# Redesigning a minibinder for a Phycisphaerae arginine repressor

The target is the arginine repressor from Phycisphaerae, or possibly one domain of it.

Target sequence: MTRVRRHAMLRQMLNRTPASTQESLVAGLEAQGISVTQATVSRDLAAIGAVRGPEGYRLPEPGMLGAAAPSDDFTRLHAVLREHVLDILPAASLVVIHTAPGHANFLASEIDSVRPRGMVGCLAGDDTIFIATASNKAAGTLSRALNKVIGGKA

Starting minibinder: SRTLVFRLVRNLGRPPTPAERREFRETAEAFLAALREAFADEADVEVTSDFPRRRLEVRITRR

Predicted complex (target, then binder):
Amino acid sequence: MTRVRRHAMLRQMLNRTPASTQESLVAGLEAQGISVTQATVSRDLAAIGAVRGPEGYRLPEPGMLGAAAPSDDFTRLHAVLREHVLDILPAASLVVIHTAPGHANFLASEIDSVRPRGMVGCLAGDDTIFIATASNKAAGTLSRALNKVIGGKA
Amino acid sequence: SRTLVFRLVRNLGRPPTPAERREFRETAEAFLAALREAFADEADVEVTSDFPRRRLEVRITRR
């Protein structure tokens, strides 16, 4: 109950006015009778697909694929990508990620838990991950963003 | 002619809601379309969904 109500309120607040900090969103929720921590709001913002801009968190417009979330929200994912990814390539509307044998499921589980903006779904084999996106452009954008995380390899 | 098998990462461990079923079906359709586009000239792509077991499985077989 509370989580669903909390997510709905956060979407409403971001649609009406982008917040500049997680603290202002916590305060806004408290004004509506919802008591939460910044850590909870941080997880909620990731779950609803909000992205951090220069003036605060925003919900991206439909069809707009953003860069990876701020590093403090995605620090674990960035570390896991650097450790396990061999390369990242777009293919049509897919992002294809190669890993060492046996690492794909673990890495894909981390990607799925973060839900990078633009991801529709994630498949894993033994050493290959497919991320589905909405379009070829979206796949290219996400591929480039992930490649920046691992050091800019093409 | 090797067959590679891929599985959807998310497994709920419970029956999906109607909204989750729609998302699952849309995801399966997106993967089928994208994989066929990406590999149509090189491989046969089969996508199997098993809603009672909440699985999506993709088999890619090189021609």

Nothing was tested at the bench: all structures and effects on binding here are a model's predictions.

## Round 1

Four changes were made together: F to H at position 6, R to H at 7, F to L at 31 and I to W at 60. On the binder's first strand, F6 lay against the target's L123, F130 and nearby residues, while R7 paired its backbone with the target's A124. F31, on the helix, covered a patch including the target's L94, L123 and F130. I60, on the third strand, also met that F130.

The variant was inferior to the starting design by the score, and the model could not place it reliably. Altering several hydrophobic side chains around one patch may have spoiled their fit.

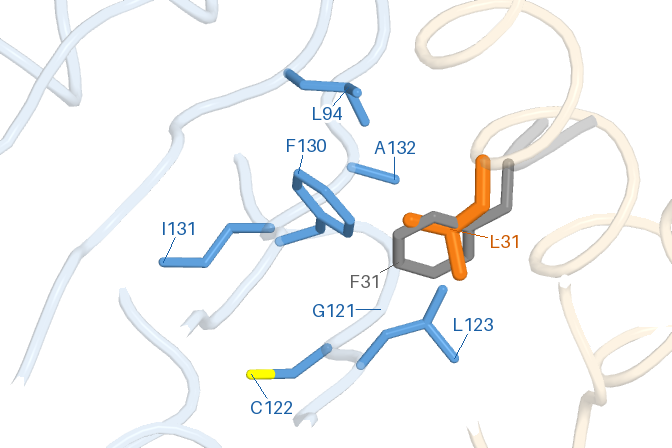
F to L at position 31, with the variant laid onto the earlier pose near the target's L94, L123 and F130; the old side chain is gray, the new one orange and target residues blue. The close-ups each come from a single predicted structure, whose polar contacts are dashed; a bond that most other predictions lack is treated as absent in the text.

## Round 2

The starting design's helix took T to S at position 27, A to S at 30 and E to L at 37. T27 had rested on the target's V120, A30 had grazed it, and E37 had met the target's A92.

These changes were predicted to weaken binding, and the binder's placement became uncertain. Small, polar serines may have offered the valine too little nonpolar surface.

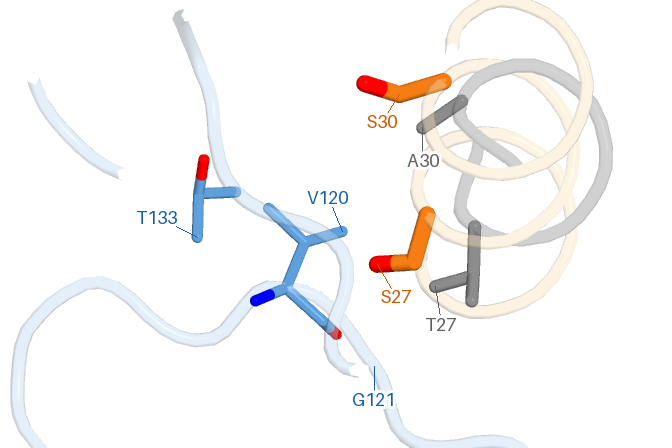
T to S at position 27 and A to S at 30, overlaid on the earlier pose beside the target's V120, G121 and T133.

## Round 3

The only change was R to L at position 54, a third-strand residue with no lasting hold on the target.

It came out behind the starting design in the prediction, with no dependable pose. The contacts do not explain why.

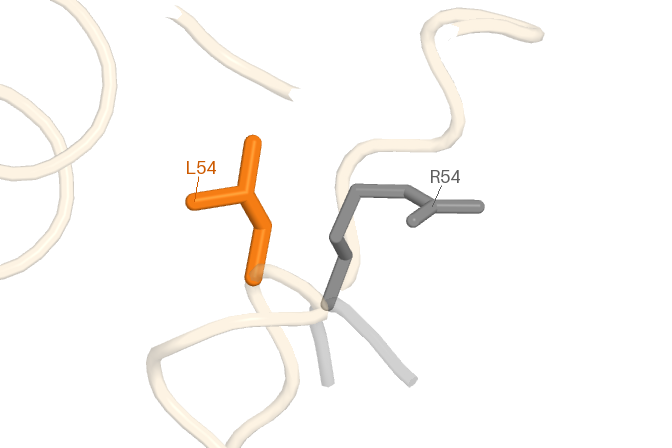
R to L at position 54, overlaid on the earlier pose, with no target residue near enough to draw.

## Round 4

The first strand took L to R at position 8 and V to S at 9, and the helix took E to L at 26 and T to I at 27. L8 had touched the target's C122 and L123. V9 had paired its backbone with that C122 and leaned on the target's A108, S109 and D112. E26 had no steady partner, and T27 sat on the target's V120.

The modelled interaction got stronger, making this the best design so far. In a shifted pose, R8 formed a salt bridge with the target's D112, I27 met its M64 and V120, and L26 brushed its L65. S9 lost contact, and the binder's E23 gave up a salt bridge to the target's R115. The new charge pair and larger hydrophobic side chain plausibly outweighed the losses.

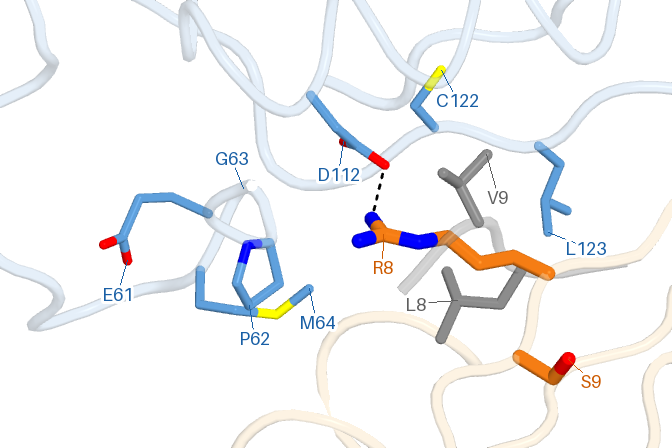
V to S at position 9 and L to R at 8, with the old binder laid onto the new pose near the target's D112, C122 and L123.

## Round 5

Next came R to A at position 8, R to H at 10, L to I at 26 and F to W at 39. R8 held the salt bridge to the target's D112, and R10, in a loop, touched its P62. On the helix, L26 skimmed the target's L65 and F39 lay on its F130.

The variant was far inferior by the score and had no trustworthy placement. Alanine cannot form a salt bridge, a likely cost, though the bulkier tryptophan could also have interfered.

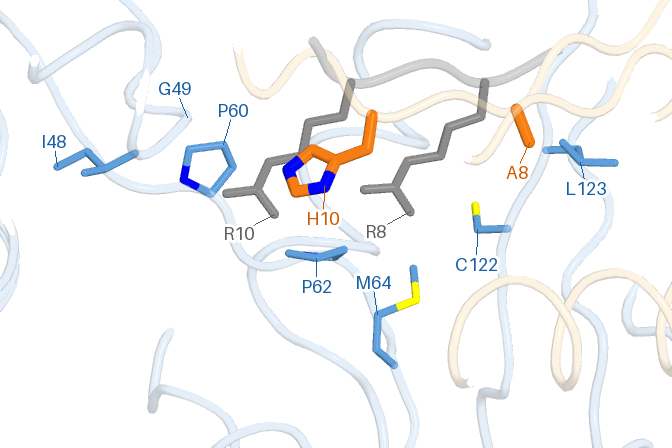
R to A at position 8 and R to H at 10, overlaid on the earlier pose near the target's P62, C122 and L123.

## Round 6

This round combined F to S at position 6, E to G at 23, E to Q at 37 and L to I at 56. F6 had covered the target's A124, G125, T128 and F130. The helix residue E23 had lightly touched the target's G63 to L65, and E37 had met its A92. L56, on the third strand, lay against the target's L123.

The prediction put this variant behind the round 4 design. Q37 and I56 kept their partners, but S6 and G23 had none. The pose moved, and R7 lost its backbone hydrogen bond to the target's A124. Removing the aromatic ring may have loosened the whole strand.

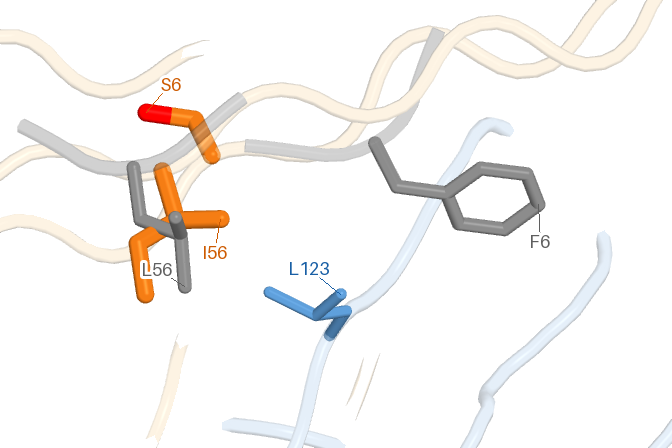
F to S at position 6 and L to I at 56, with the old binder laid onto the new pose by the target's L123.

## Round 7

The changes were T to D at position 17, L to R at 26 and I to L at 60. T17 sat in a loop without a steady target contact, L26 just reached the target's L65, and I60 touched its F130.

Predicted binding strengthened, and all three were carried forward. The pose shifted: R26 lay against the target's V120, L60 stayed on its F130, and R8 gained contact with its L123. D17 remained unengaged. Arginine's long aliphatic stem can cover a valine, which may have helped, although no change was tested alone.

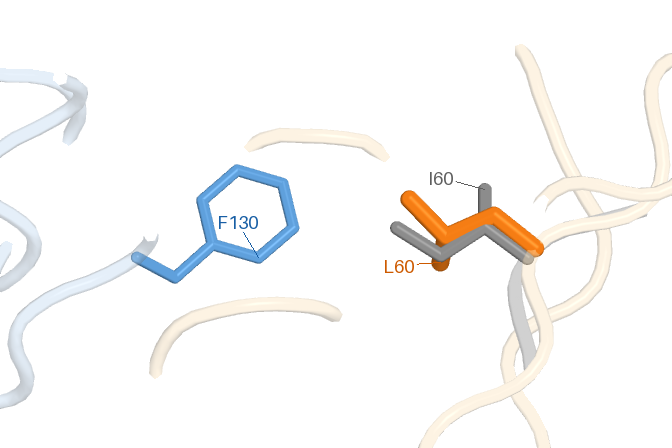
I to L at position 60 beside the target's F130, with the old binder laid onto the new pose.

## Round 8

A single change was made on the first strand, L to R at position 4. The leucine had no persistent contact with the target.

The modelled interaction got much stronger, and this became the best design so far. R4 formed a salt bridge with the target's D127 and a hydrogen bond to its T128, while the pose adjusted and R8 left the target's L123. The gain belonged to this one change, probably because a long, positive side chain could engage an acidic loop that leucine had left unused.

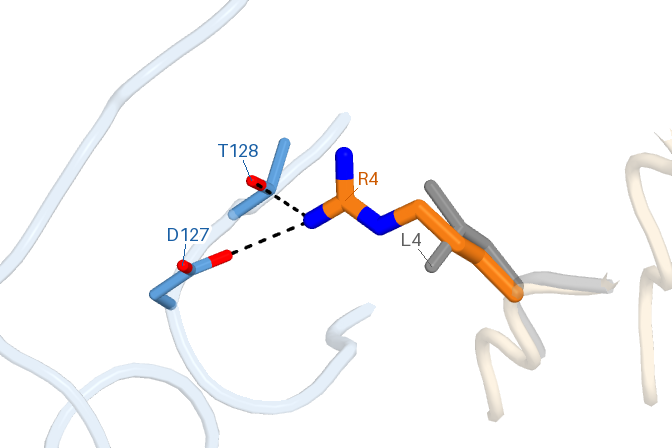
L to R at position 4, with the target's D127 and T128.

## Round 9

Four changes followed: R to Q at position 8, F to T at 31, A to G at 34 and R to L at 54. R8 was paired with the target's D112, and F31 spanned the hydrophobic patch around its L123 and F130. A34, on the helix, touched the target's L94, while R54 had no regular partner.

Binding was predicted to weaken sharply. Q8 hydrogen-bonded to the backbone of the target's C122 but made no salt bridge. T31 reached only the target's L123 and A132, G34 made glancing contacts, and L54 made none that lasted. The binder's L56 also slipped off the target's L123. Lost charge and a poorly filled patch were the likely costs.

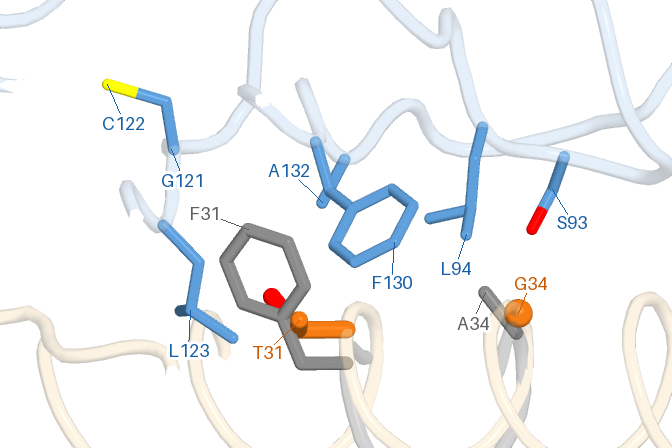
F to T at position 31 and A to G at 34, near the target's L94, L123, F130 and A132.

## Round 10

The round 8 design took N to P at position 11, F to M at 31, A to G at 34 and V to I at 45. F31 covered the hydrophobic patch and A34 met the target's L94. Neither N11, in a loop, nor V45, on the second strand, engaged the target.

This variant came out ahead in the prediction and became the best design so far. M31 lay against the target's C122, L123, F130 and A132, G34 only skimmed the surface, and P11 and I45 stayed out of contact. Along the helix, R26 and A30 settled on the target's V120, and I27 reached its G121. Flexible methionine, with a tiny glycine nearby, may have let the helix seat better. Glycine had also appeared in round 9, so it was no guarantee by itself.

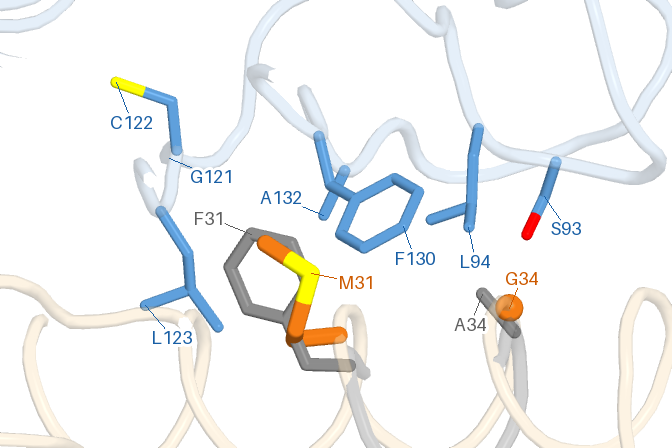
F to M at position 31 and A to G at 34, near the target's L94, C122, L123 and F130.

## Round 11

All four changes fell on the helix: E to K at position 23, G to K at 34, E to I at 37 and F to I at 39. E23 had by now regained its salt bridge to the target's R115. G34 sat lightly over the target's A92 to L94, E37 touched that A92, and F39 met the target's F130.

By the score, the variant was greatly inferior, and the model found no convincing pose. Lysine at 23 could have repelled the target's arginine, while lysine at 34 may have been too big for the space.

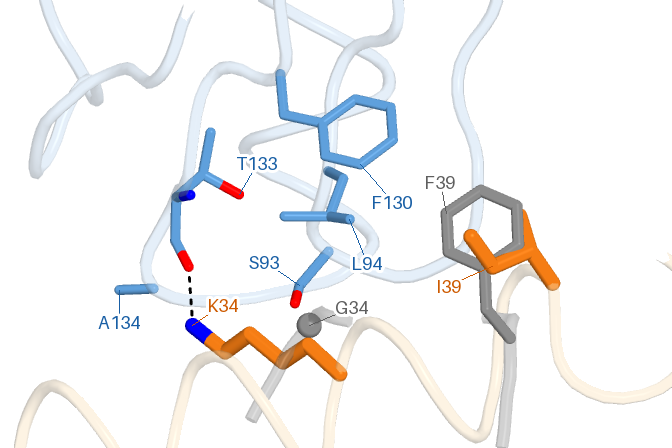
G to K at position 34 and F to I at 39, near the target's S93, L94 and F130.

## Round 12

Here the changes were V to M at position 5, E to W at 23, R to Q at 26 and F to R at 39. V5, on the first strand, grazed the target's A124 and G125. E23, R26 and F39 engaged the target's R115, V120 and F130, respectively.

The modelled interaction became much weaker. M5 remained marginal, W23 merely brushed the target's V120, and Q26 and R39 had no stable partners. The helix had lost a salt bridge and nonpolar contact with little in return, which probably explained the drop.

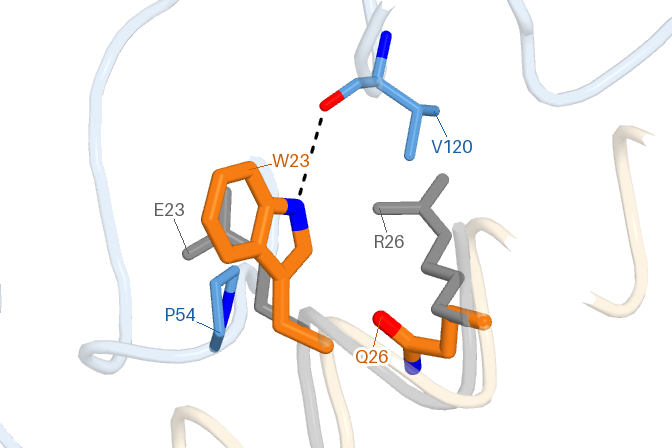
E to W at position 23 and R to Q at 26, with the old binder laid onto the new pose near the target's P54 and V120.

## Round 13

The first strand and following loop took V to Y at position 5, R to Y at 7, R to Q at 8 and R to K at 10. V5 had little contact, and R7 paired with the backbone of the target's A124. R8 and R10 both formed salt bridges with the target's D112, close to its like-charged R115, and R8 also hydrogen-bonded to the backbone of its C122.

This set fell far behind in the prediction. Y5 took up the surface that F6 had covered, and F6 took over the backbone bond to the target's A124, suggesting that the strand had slipped by one residue. Y7 made only faint contact, and R4, Q8 and K10 were left without salt bridges.

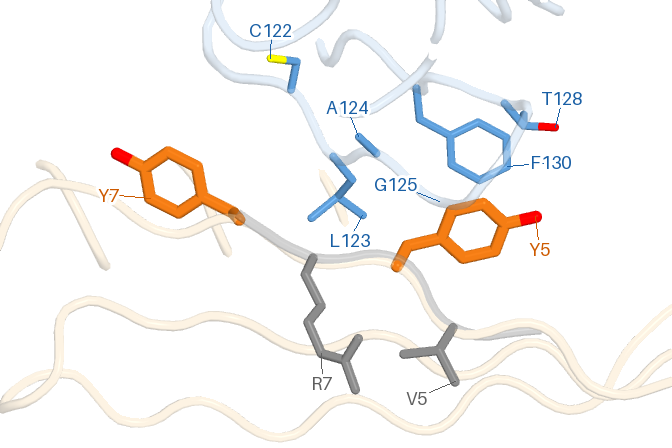
V to Y at position 5 and R to Y at 7, along the target's C122 to G125, T128 and F130.

## Round 14

This round paired R to Q at position 4 and R to M at 8 with I to T at 27 and M to F at 31. The arginines had held the target's D127 and D112. I27 lay on the target's V120 and G121, and M31 on the patch around its L123.

A large weakening of binding was predicted. Q4 disengaged and M8 only grazed the target's C122 and L123. T27 kept the target's V120, and F31 still covered the patch. Removing both positive charges was the likeliest cause.

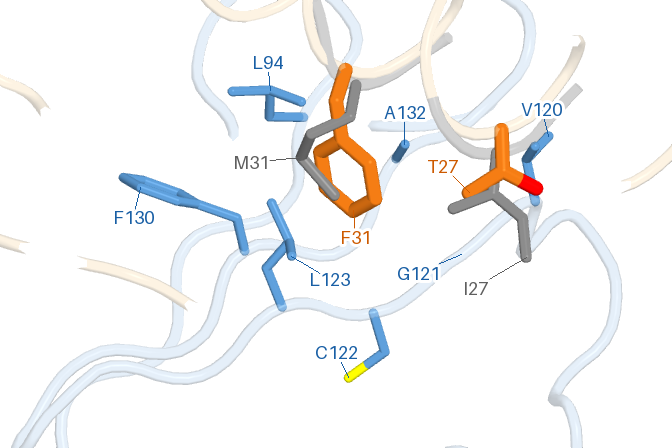
M to F at position 31 and I to T at 27, near the target's V120, C122, L123 and F130.

## Round 15

One loop residue changed, R to V at position 10. The arginine had formed a salt bridge with the target's D112 while sitting near its R115.

The result was inferior by the score. V10 found no lasting partner, so the attraction to the aspartate had apparently been worth more than any repulsion from the neighboring arginine.

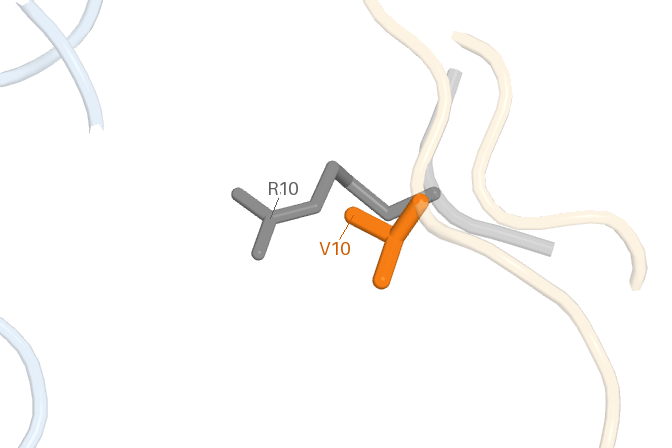
R to V at position 10, with the old binder laid onto the new pose and no target residue within drawing range.

## Round 16

The change was D to T at position 44, a second-strand site with no regular target contact.

Predicted binding was essentially unchanged, and the round 10 design stayed in place. T44 was just as unengaged, consistent with a site that contributed little to the interface.

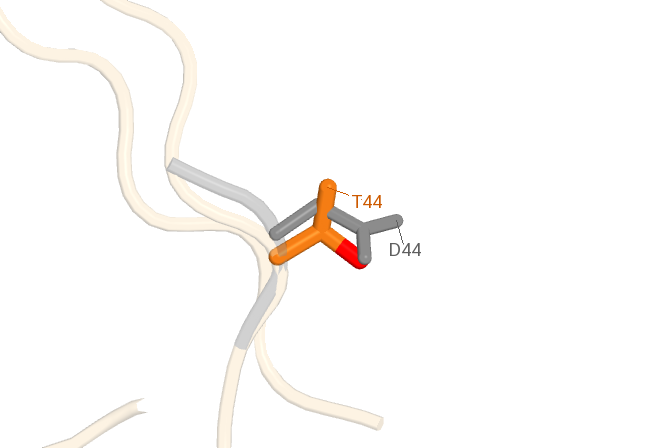
D to T at position 44, with no target residue close enough to show.

## Round 17

Four positions returned to their starting residues: R to L at position 4, I to T at 27, M to F at 31 and G to A at 34. R4 had bound the target's D127 and T128. I27 and M31 had covered surface from its V120 to A132, and G34 had hovered by its L94.

The modelled interaction weakened greatly. F31 regained its broad footprint, A34 touched the target's S93 and L94, and T27 kept its V120. However, L4 held nothing, and R26 and A30 came away from that valine. Given round 8, losing R4 probably accounted for much of the decline.

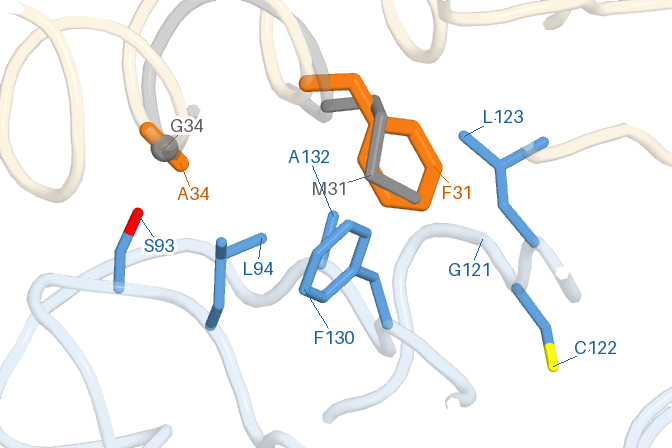
M to F at position 31 and G to A at 34, near the target's S93, L94, L123 and F130.

## Round 18

The first strand took F to T at position 6 and R to Q at 8, and the third took V to Y at 58 and L to R at 60. F6, V58 and L60 had together covered the target's L123 and F130, while R8 bound its D112.

The variant came out far behind in the prediction and could not be positioned with confidence. It had put polar groups against a hydrophobic surface and removed a salt bridge, either of which could have hurt.

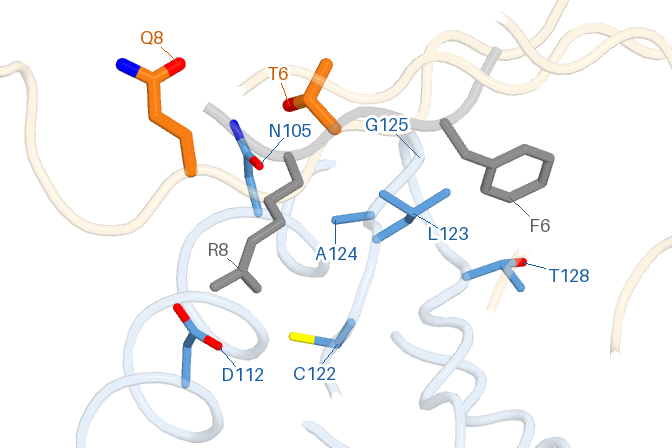
F to T at position 6 and R to Q at 8, overlaid on the earlier pose near the target's D112, L123 and T128.

## Round 19

The change was P to A at position 52, a loop residue without a steady target partner.

By the score, the variant was about level with the best design so far, and it was not kept. A52 also stayed out of contact. R10 no longer sat close to the target's R115, but this brought no evident benefit.

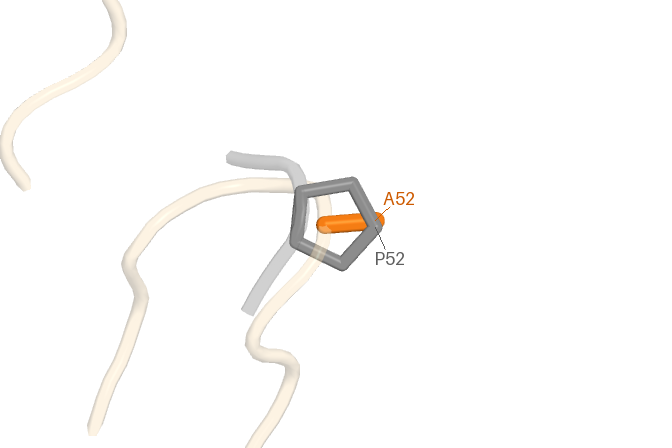
P to A at position 52, with no target residue nearby to draw.

## What this target wants from a binder

The best design overall came from round 10 and also carried the changes retained in rounds 4, 7 and 8. It was far superior to the starting design by the score, with a confidently predicted interface.

Final sequence: SRTRVFRRSRPLGRPPDPAERREFRRIAEAMLAGLREAFADEADIEVTSDFPRRRLEVRLTRR

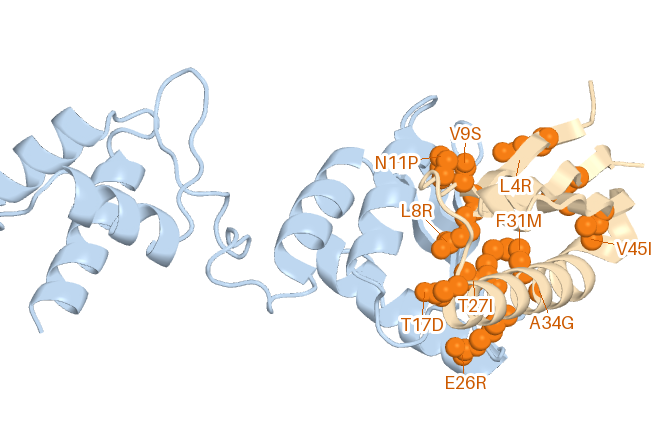
The final complex, with the target pale blue, the binder pale orange and side chains that differ from the start as orange spheres.

The predictions favored a first strand that paired with the target's A124 through the backbone of position 7, with arginines around it. The binder's R4 served the target's D127 and T128, while R8 and R10 served its D112. Single changes supported positions 4 and 10. Every variant that replaced R8 fell far behind, though always with other changes present.

The models also favored hydrophobic cover for the target's L94, L123 and F130, supplied by the binder's F6, M31, L35, F39, L56, V58 and L60. At position 31, methionine was in the best design, but its advantage over phenylalanine was never isolated. Along the helix, R26, I27 and A30 offered nonpolar surface to the target's V120, and an acidic E23 complemented its R115.

The predictions argued against removing the interface arginines. Less directly, since these came in groups, they disfavored polar replacements over the hydrophobic patch, a large residue at 34, loss of the acid at 23, and changes that shifted the strand pairing. Positions 44 and 52 tolerated the substitutions tried, but leucine at 54 was predicted to weaken binding even though the arginine it replaced had no steady contact with the target.